Nanobody edits against an inactive dihydropteroate synthase

The target is inactive dihydropteroate synthase 2 from Mycobacteriales: MVDAVIGEVTAAAERAAAAGVARDRILIDPTHDFGKNTFHGLALLRHTKDLVNTGWPVLMALSNKDFVGETLGVGLTERLEGTLAATALAAAAGARMFRVHEVGPTRRVLEMVAAIQGERAPARTVRGLA

The starting binder is a nanobody: QVQLQESGGGLVQAGGSLRLSCAASGRTSSIDVMGWFRQAPGKEREFVATVLLDTGPTVYADFVKGRFTLSRDNAKNMVYLQMNSLKPEDTAVYYCGALGLGVVSEQPGFYDYWGQGTQVTVSS

The two are predicted to dock like this:
């Protein structure tokens, strides 16, 4: 399943490039397949680095996805924490484009991931600098 | 602490071209992403194009369909939007946005800094 999805999105991207679309105008969105089966969504998230390694920009449209609600047994208003966890793992694996509903919380999670990865300095570093 | 200034807007006939510029000043070392949005009267601000300044990629809205090209001059802290094959529906105020996080987004709510906008009017 995962290899097939990666192959399909990559083949579609290559077909667009062959038809004359500039490569920097093409992105792949594996999250269209997240709605088919919760296990597919979880598996695709585990393999986010493989998607990033294709060299195509990867869109993560994770907000309001059913796989979060099914995984946690929660409704639409209770999915935020699960969505943020998926976002953090995807960002840590190298995904750089996100479509989200909760901008503020998502921004803070991505800032923490960037800081953990050494890509962003902390806002304050006063503790332990004596 | 970052200021953005757009320029290059104006009136142009359908099929014509314009080149928009955005100059960043102030604490520009804190900016990782710059992009273009537009807002037509009575509509919400709409994503046009964005770029991760260090590494790429450049990401475009679907409606662009190859007509617009985003480019950058990091030494001058400038981004540009070359708009070709303009249509009346491209008429809008075009805004430059900047973000101090190495993540690109189509959503205006992610962006920390905005310019005042430059009007583009495409006549039929």
């Amino acid at each position: 399943m995962v290899d097939a999805v990666i192959g399909e999105v990559t083949a579609a991207a290559e077909r667009a490039a062959a038809a004359g679309v500039a490569r920097d105008r093409i992105l792949i969105d594996p999250t269209h397949d997240f709605g088919k089966n919760t296990f597919h969504g979880l598996a695709l998230l585990r393999h986010t680095k493989d998607l990033v390694n294709t060299g195509w920009p990867v869109l993560m449209a994770l907000s309001n996805k059913d796989f979060v609600g099914e995984t946690l047994g929660v409704g639409l208003t209770e999915r935020l924490e699960g969505t943020l966890a998926a976002t953090a793992l995807a960002a840590a694996a190298g995904a750089r484009m996100f479509r989200v509903h909760e901008v503020g919380p998502t921004r803070r999670v991505l800032e923490m991931v960037a800081a953990i990865q050494g890509e962003r300095a902390p806002a304050r570093t006063v503790r332990g600098l004596a | 602490q970052v200021q953005l200034q757009e320029s290059g807007g104006g009136l142009v006939q359908a099929g014509g071209s314009l080149r928009l510029s955005c100059a960043a000043s102030g604490r520009t070392s804190s900016i990782d992403v710059m992009g273009w949005f537009r807002q037509a009267p009575g509509k919400e601000r709409e994503f046009v194009a964005t770029v991760l300044l260090d590494t790429g990629p450049t990401v475009y809205a679907d409606f662009v369909k190859g007509r617009f090209t985003l480019s950058r001059d990091n030494a001058k802290n400038m981004v540009y939007l070359q708009m070709n094959s303009l249509k009346p529906e491209d008429t809008a105020v075009y805004y430059c946005g900047a973000l101090g996080l190495g993540v690109v987004s189509e959503q205006p709510g992610f962006y920390d800094y905005w310019g005042q906008g430059t009007q583009v009017t495409v006549s039929s």

The site centers on the target strand M97–R99, its flanking loops and the helix carrying V103, R107, L110 and E111. The binder's CDR3 lies across these and reaches R120, while CDR2 and nearby framework approach target D24, R25 and P57. Numbering is sequential along each chain and follows no antibody scheme. All structures and binding effects here come from computation, not experiment.

We begin with L101→E/F110→Q. Binder L101 rests against target L110 and E111, and F110 nestles among target V100, V103, T106, R107 and L110. The predicted effect is strongly negative. No reliable pose emerges, plausibly because two hydrophobic anchors turn polar at once.

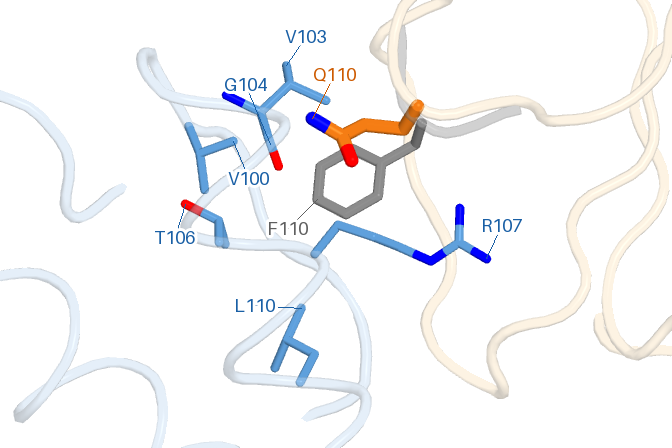
F110→Q, laid onto the starting pose near target V100, V103, R107 and L110, with the old side chain gray, the new one orange and target residues blue. In every panel, a dashed line is a polar contact in that particular model; the description keeps to bonds found in a majority of the models.

In G109→R/F110→Y, the glycine only grazes target V103, and the phenylalanine sits as before. This variant is a poorer predicted binder. R109 leans on target V103, while Y110 keeps target V103 and R107 but loses V100, T106 and L110. The added hydroxyl may fit that largely nonpolar patch badly, though the arginine could also contribute.

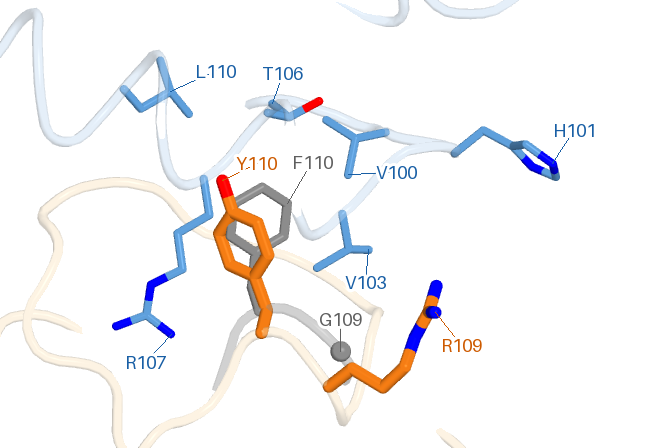
F110→Y/G109→R beside target V100, V103, T106, R107 and L110.

L101→P/E106→D changes the leucine on the target helix and a glutamate that touches target M97 and forms a salt bridge with R99. By the model, binding becomes far less likely, and the pose is uncertain. Proline may distort CDR3, and the shorter aspartate may not reach the arginine.

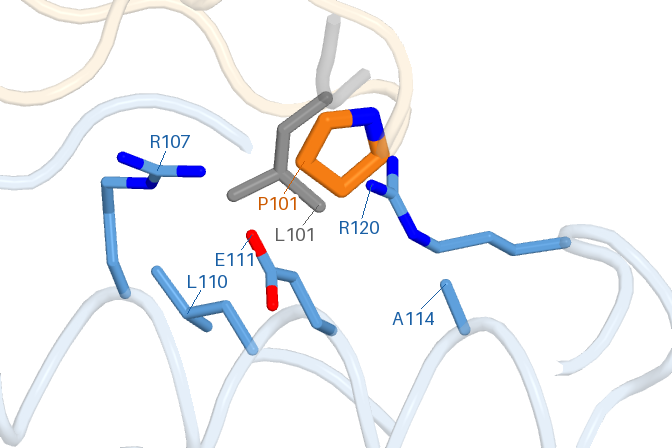
L101→P near target L110, E111 and R120.

L101→E/V103→W alters the same leucine along with binder V103, which contacts target F98 and L110. The pair is computed to be unfavorable. W103 extends to target E111 and A114, and E101 pairs with target R120 but sits near the like charge of E111. Binder G100 loses its backbone hydrogen bond to R120. That loss and the repulsion may outweigh the gains.

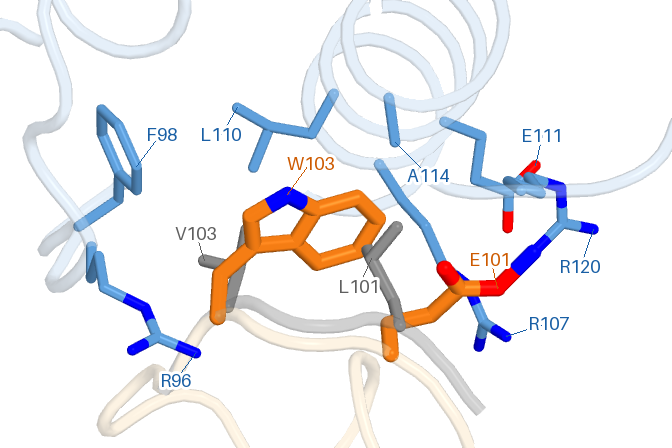
V103→W/L101→E among target F98, L110, E111, A114 and R120.

Next comes Q107→V/D112→A. Binder Q107 lies against target R99 and V100, hydrogen-bonding to the V100 backbone, and D112 forms a salt bridge with target R107. The edits are predicted to weaken binding greatly, leaving no dependable pose. Neither new side chain can make those polar bonds, which is a likely cause.

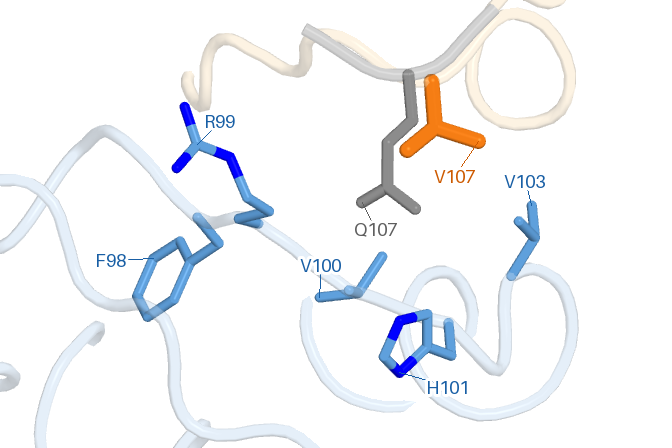
Q107→V near target R99, V100 and H101.

T58→R/S105→L replaces two residues that hardly meet the target, the threonine near D24 and the serine near F98. The predicted effect is positive, and this variant becomes the current lead. R58 forms a salt bridge with target D24, and L105 settles against target F98 and L110. Binder L52 and D54 also engage target R96, although a few CDR3 contacts lapse. Charge pairing and added hydrophobic burial could both help.

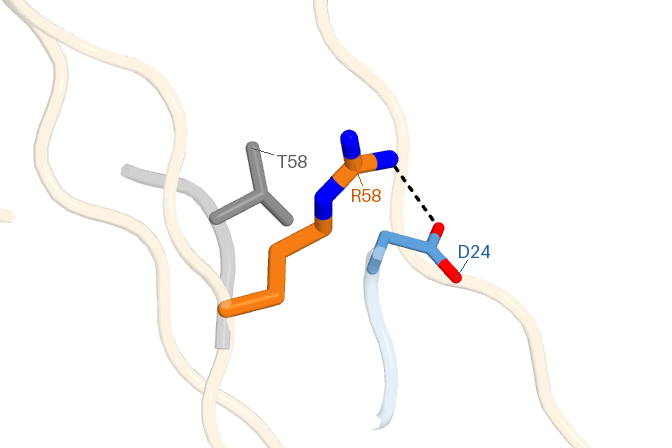
T58→R beside target D24.

On this lead, L101→V/D112→S changes the residues facing target L110 and E111 and pairing with target R107, respectively. The variant is a much poorer predicted binder and cannot be placed with confidence. Valine may be too short to reach the helix, and serine lacks the charge for a salt bridge.

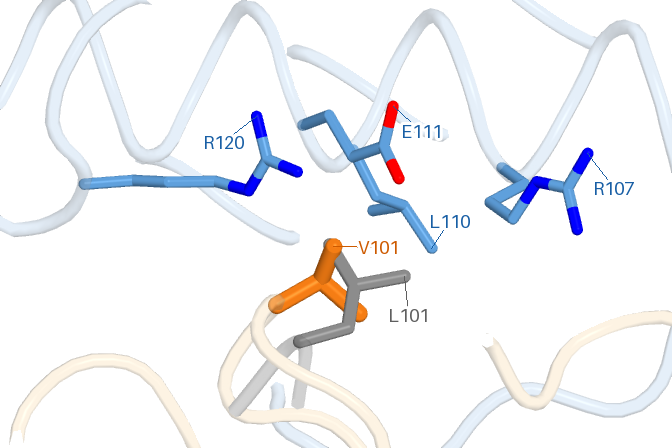
L101→V near target R107, L110 and E111.

L52→S/R58→G removes a leucine lying against target R96 and the arginine paired with target D24. The model finds this variant less likely to bind. S52 makes no lasting contact, G58 only brushes D24, and binder D54 and G102 lose their bonds to R96. The leucine may therefore help organize the contacts around that arginine.

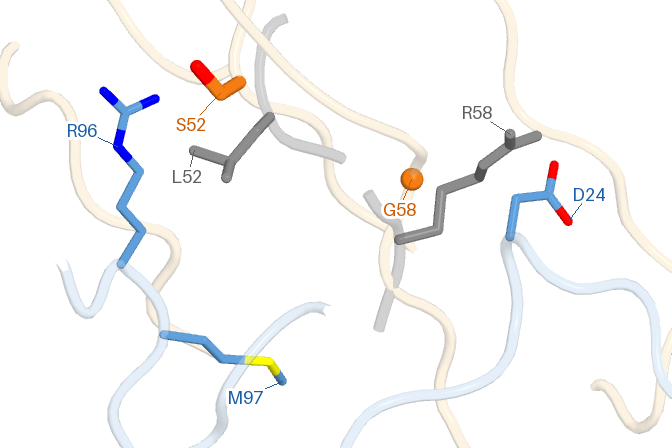
R58→G/L52→S near target D24, R96 and M97.

In P57→G/G109→W, the binder's proline touches target P57 and M97, while its glycine skims target V103. The change is computed to be unfavorable. W109 contacts target V103, G104 and R107, but G57 keeps only a faint touch on M97, and binder Q107 loses a hydrogen bond to the target H101 backbone. The new bulk apparently fails to repay those losses, and may itself disturb CDR3.

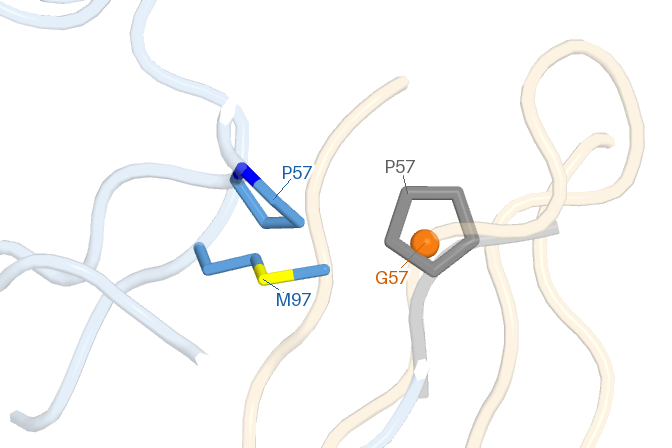
P57→G near target P57 and M97.

E106→L/F110→Q replaces the partner of target R99 and the ring lying among target V100, V103, T106 and R107. Predicted binding weakens sharply. L106 touches target L59 and R99 and makes a backbone hydrogen bond with F98, but the salt bridge is gone. Q110 loses target V100 and T106, and binder L105 leaves target F98 and L110. Each site probably receives the opposite of the chemistry it prefers.

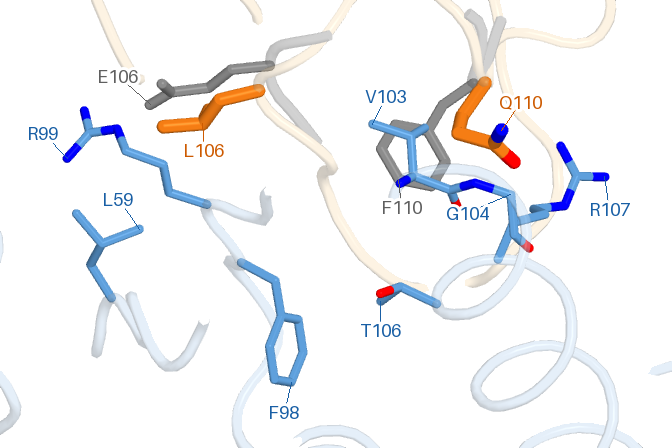
F110→Q/E106→L among target L59, F98, R99, V103 and R107.

D54→R/L101→Y changes the aspartate paired with target R96 and the leucine on target L110 and E111. The predicted effect is large and negative. Y101 keeps those neighbors and adds target R107 and R120, but R54 finds no stable partner, and binder G102 and Q107 each lose a hydrogen bond. Repulsion between binder R54 and target R96 is a plausible cause, though the tyrosine may also crowd the loop.

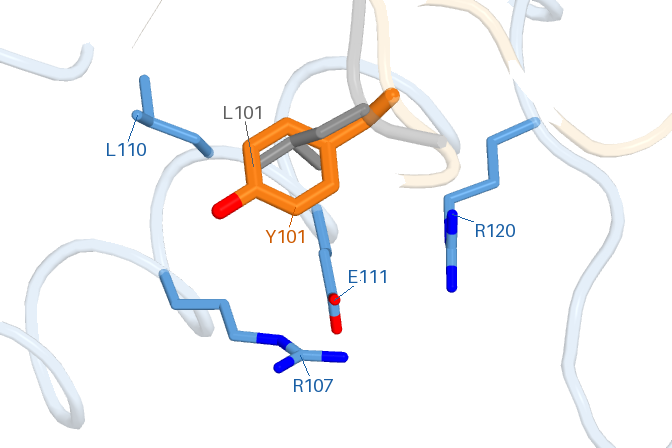
L101→Y beside target R107, L110, E111 and R120.

R58→S/G100→N alters the arginine on target D24 and the glycine whose backbone bonds to target R120. Predicted binding is essentially unchanged, and the current lead stays. N100 keeps the backbone bond, while S58 scarcely reaches D24. That salt bridge may thus matter little, unless the asparagine compensates for it.

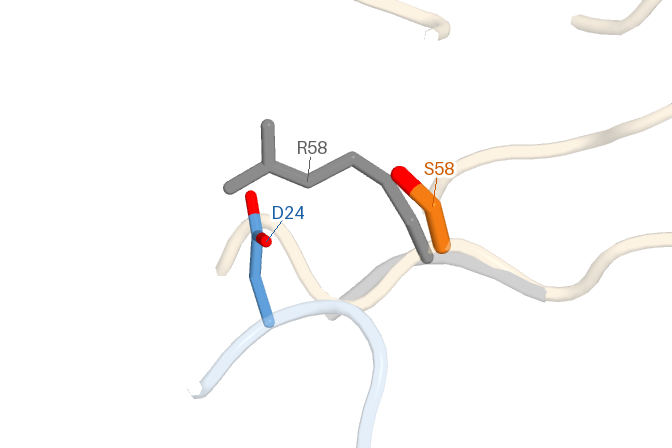
R58→S near target D24.

P57→V/G100→A changes the proline against target P57 and M97 and the same glycine by target R120. This variant is more likely to bind, by the model, and becomes the current lead. Both new residues keep the old partners, so the contacts do not explain the gain. Valine may fit more snugly, or alanine may steady the loop.

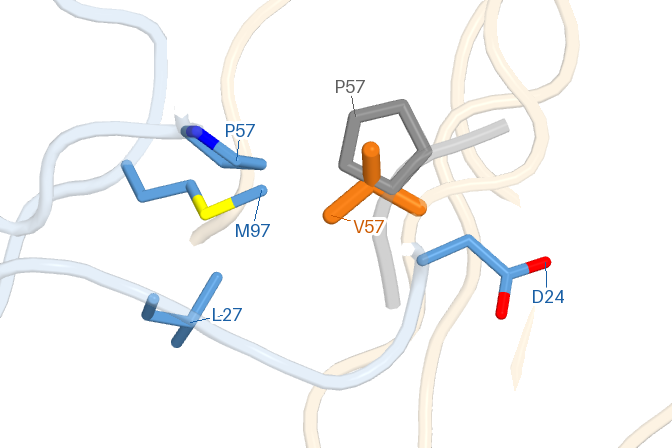
P57→V among target D24, L27, P57 and M97.

A100→W/V104→Q replaces that alanine, bonded to target R120, and a valine that touches target M97 and pairs backbone to backbone with target R96 and F98. The edits are computed to be highly unfavorable, and no trustworthy pose results. Tryptophan may be too large here, and glutamine gives up a nonpolar, branched side chain well suited to strand pairing.

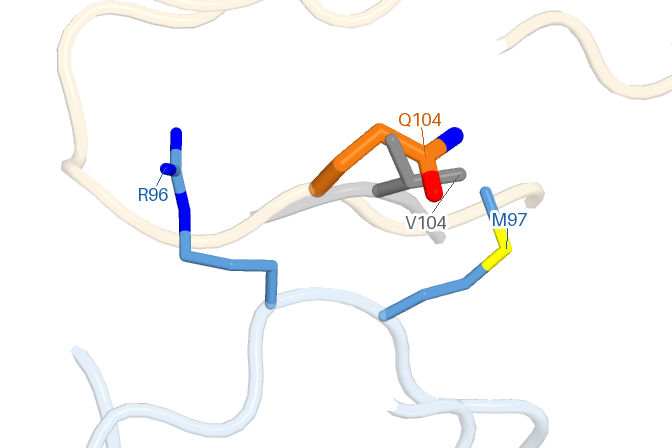
V104→Q near target R96 and M97.

L52→Q/R58→M again changes the residues meeting target R96 and D24. The variant is a far poorer predicted binder. M58 makes a backbone hydrogen bond with D24, but Q52 has no consistent contact, and binder D54 and G102 again lose R96. Since an earlier variant tolerates losing R58, the leucine is the likelier cause.

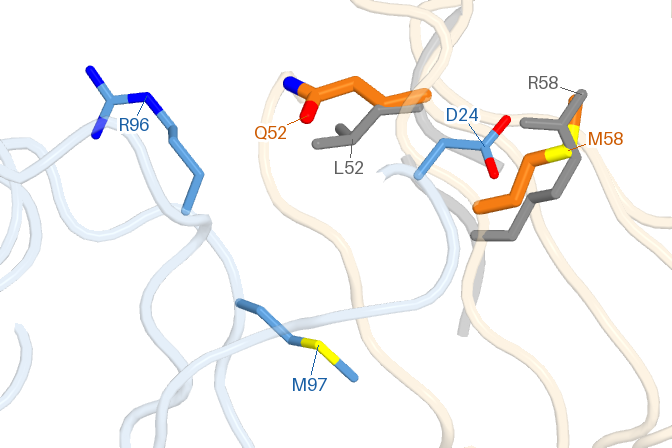
R58→M/L52→Q near target D24, R96 and M97.

The best design overall carries P57→V/T58→R/G100→A/S105→L. It is a far better predicted binder than the start, though its modelled interface is only moderately confident.

Its sequence is: QVQLQESGGGLVQAGGSLRLSCAASGRTSSIDVMGWFRQAPGKEREFVATVLLDTGVRVYADFVKGRFTLSRDNAKNMVYLQMNSLKPEDTAVYYCGALALGVVLEQPGFYDYWGQGTQVTVSS

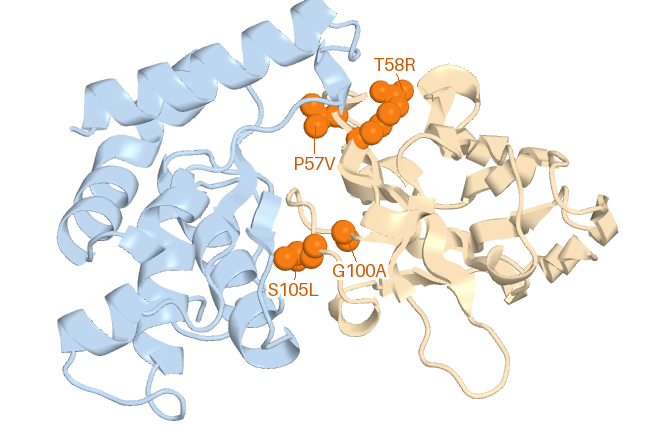
The whole final complex, with the target pale blue, the binder pale orange and side chains that differ from the start as orange spheres.

The predictions favor a binder that pairs its backbone with the target strand through V104 and covers the nearby nonpolar surface. That means leucine at binder positions 101 and 105, phenylalanine at 110, and valine at 57 and 103. They also favor acidic side chains at binder 54, 106 and 112, facing target R96, R99 and R107, with L52 supporting the first pair and Q107 bonding to the target backbone. A modest side chain suits binder 100, and arginine at 58 appears optional.

Because the edits come in pairs, these single-position preferences remain inferences. The predictions argue against making the hydrophobic anchors polar, removing or reversing the acidic charges, and adding CDR3 bulk merely to touch more of the target.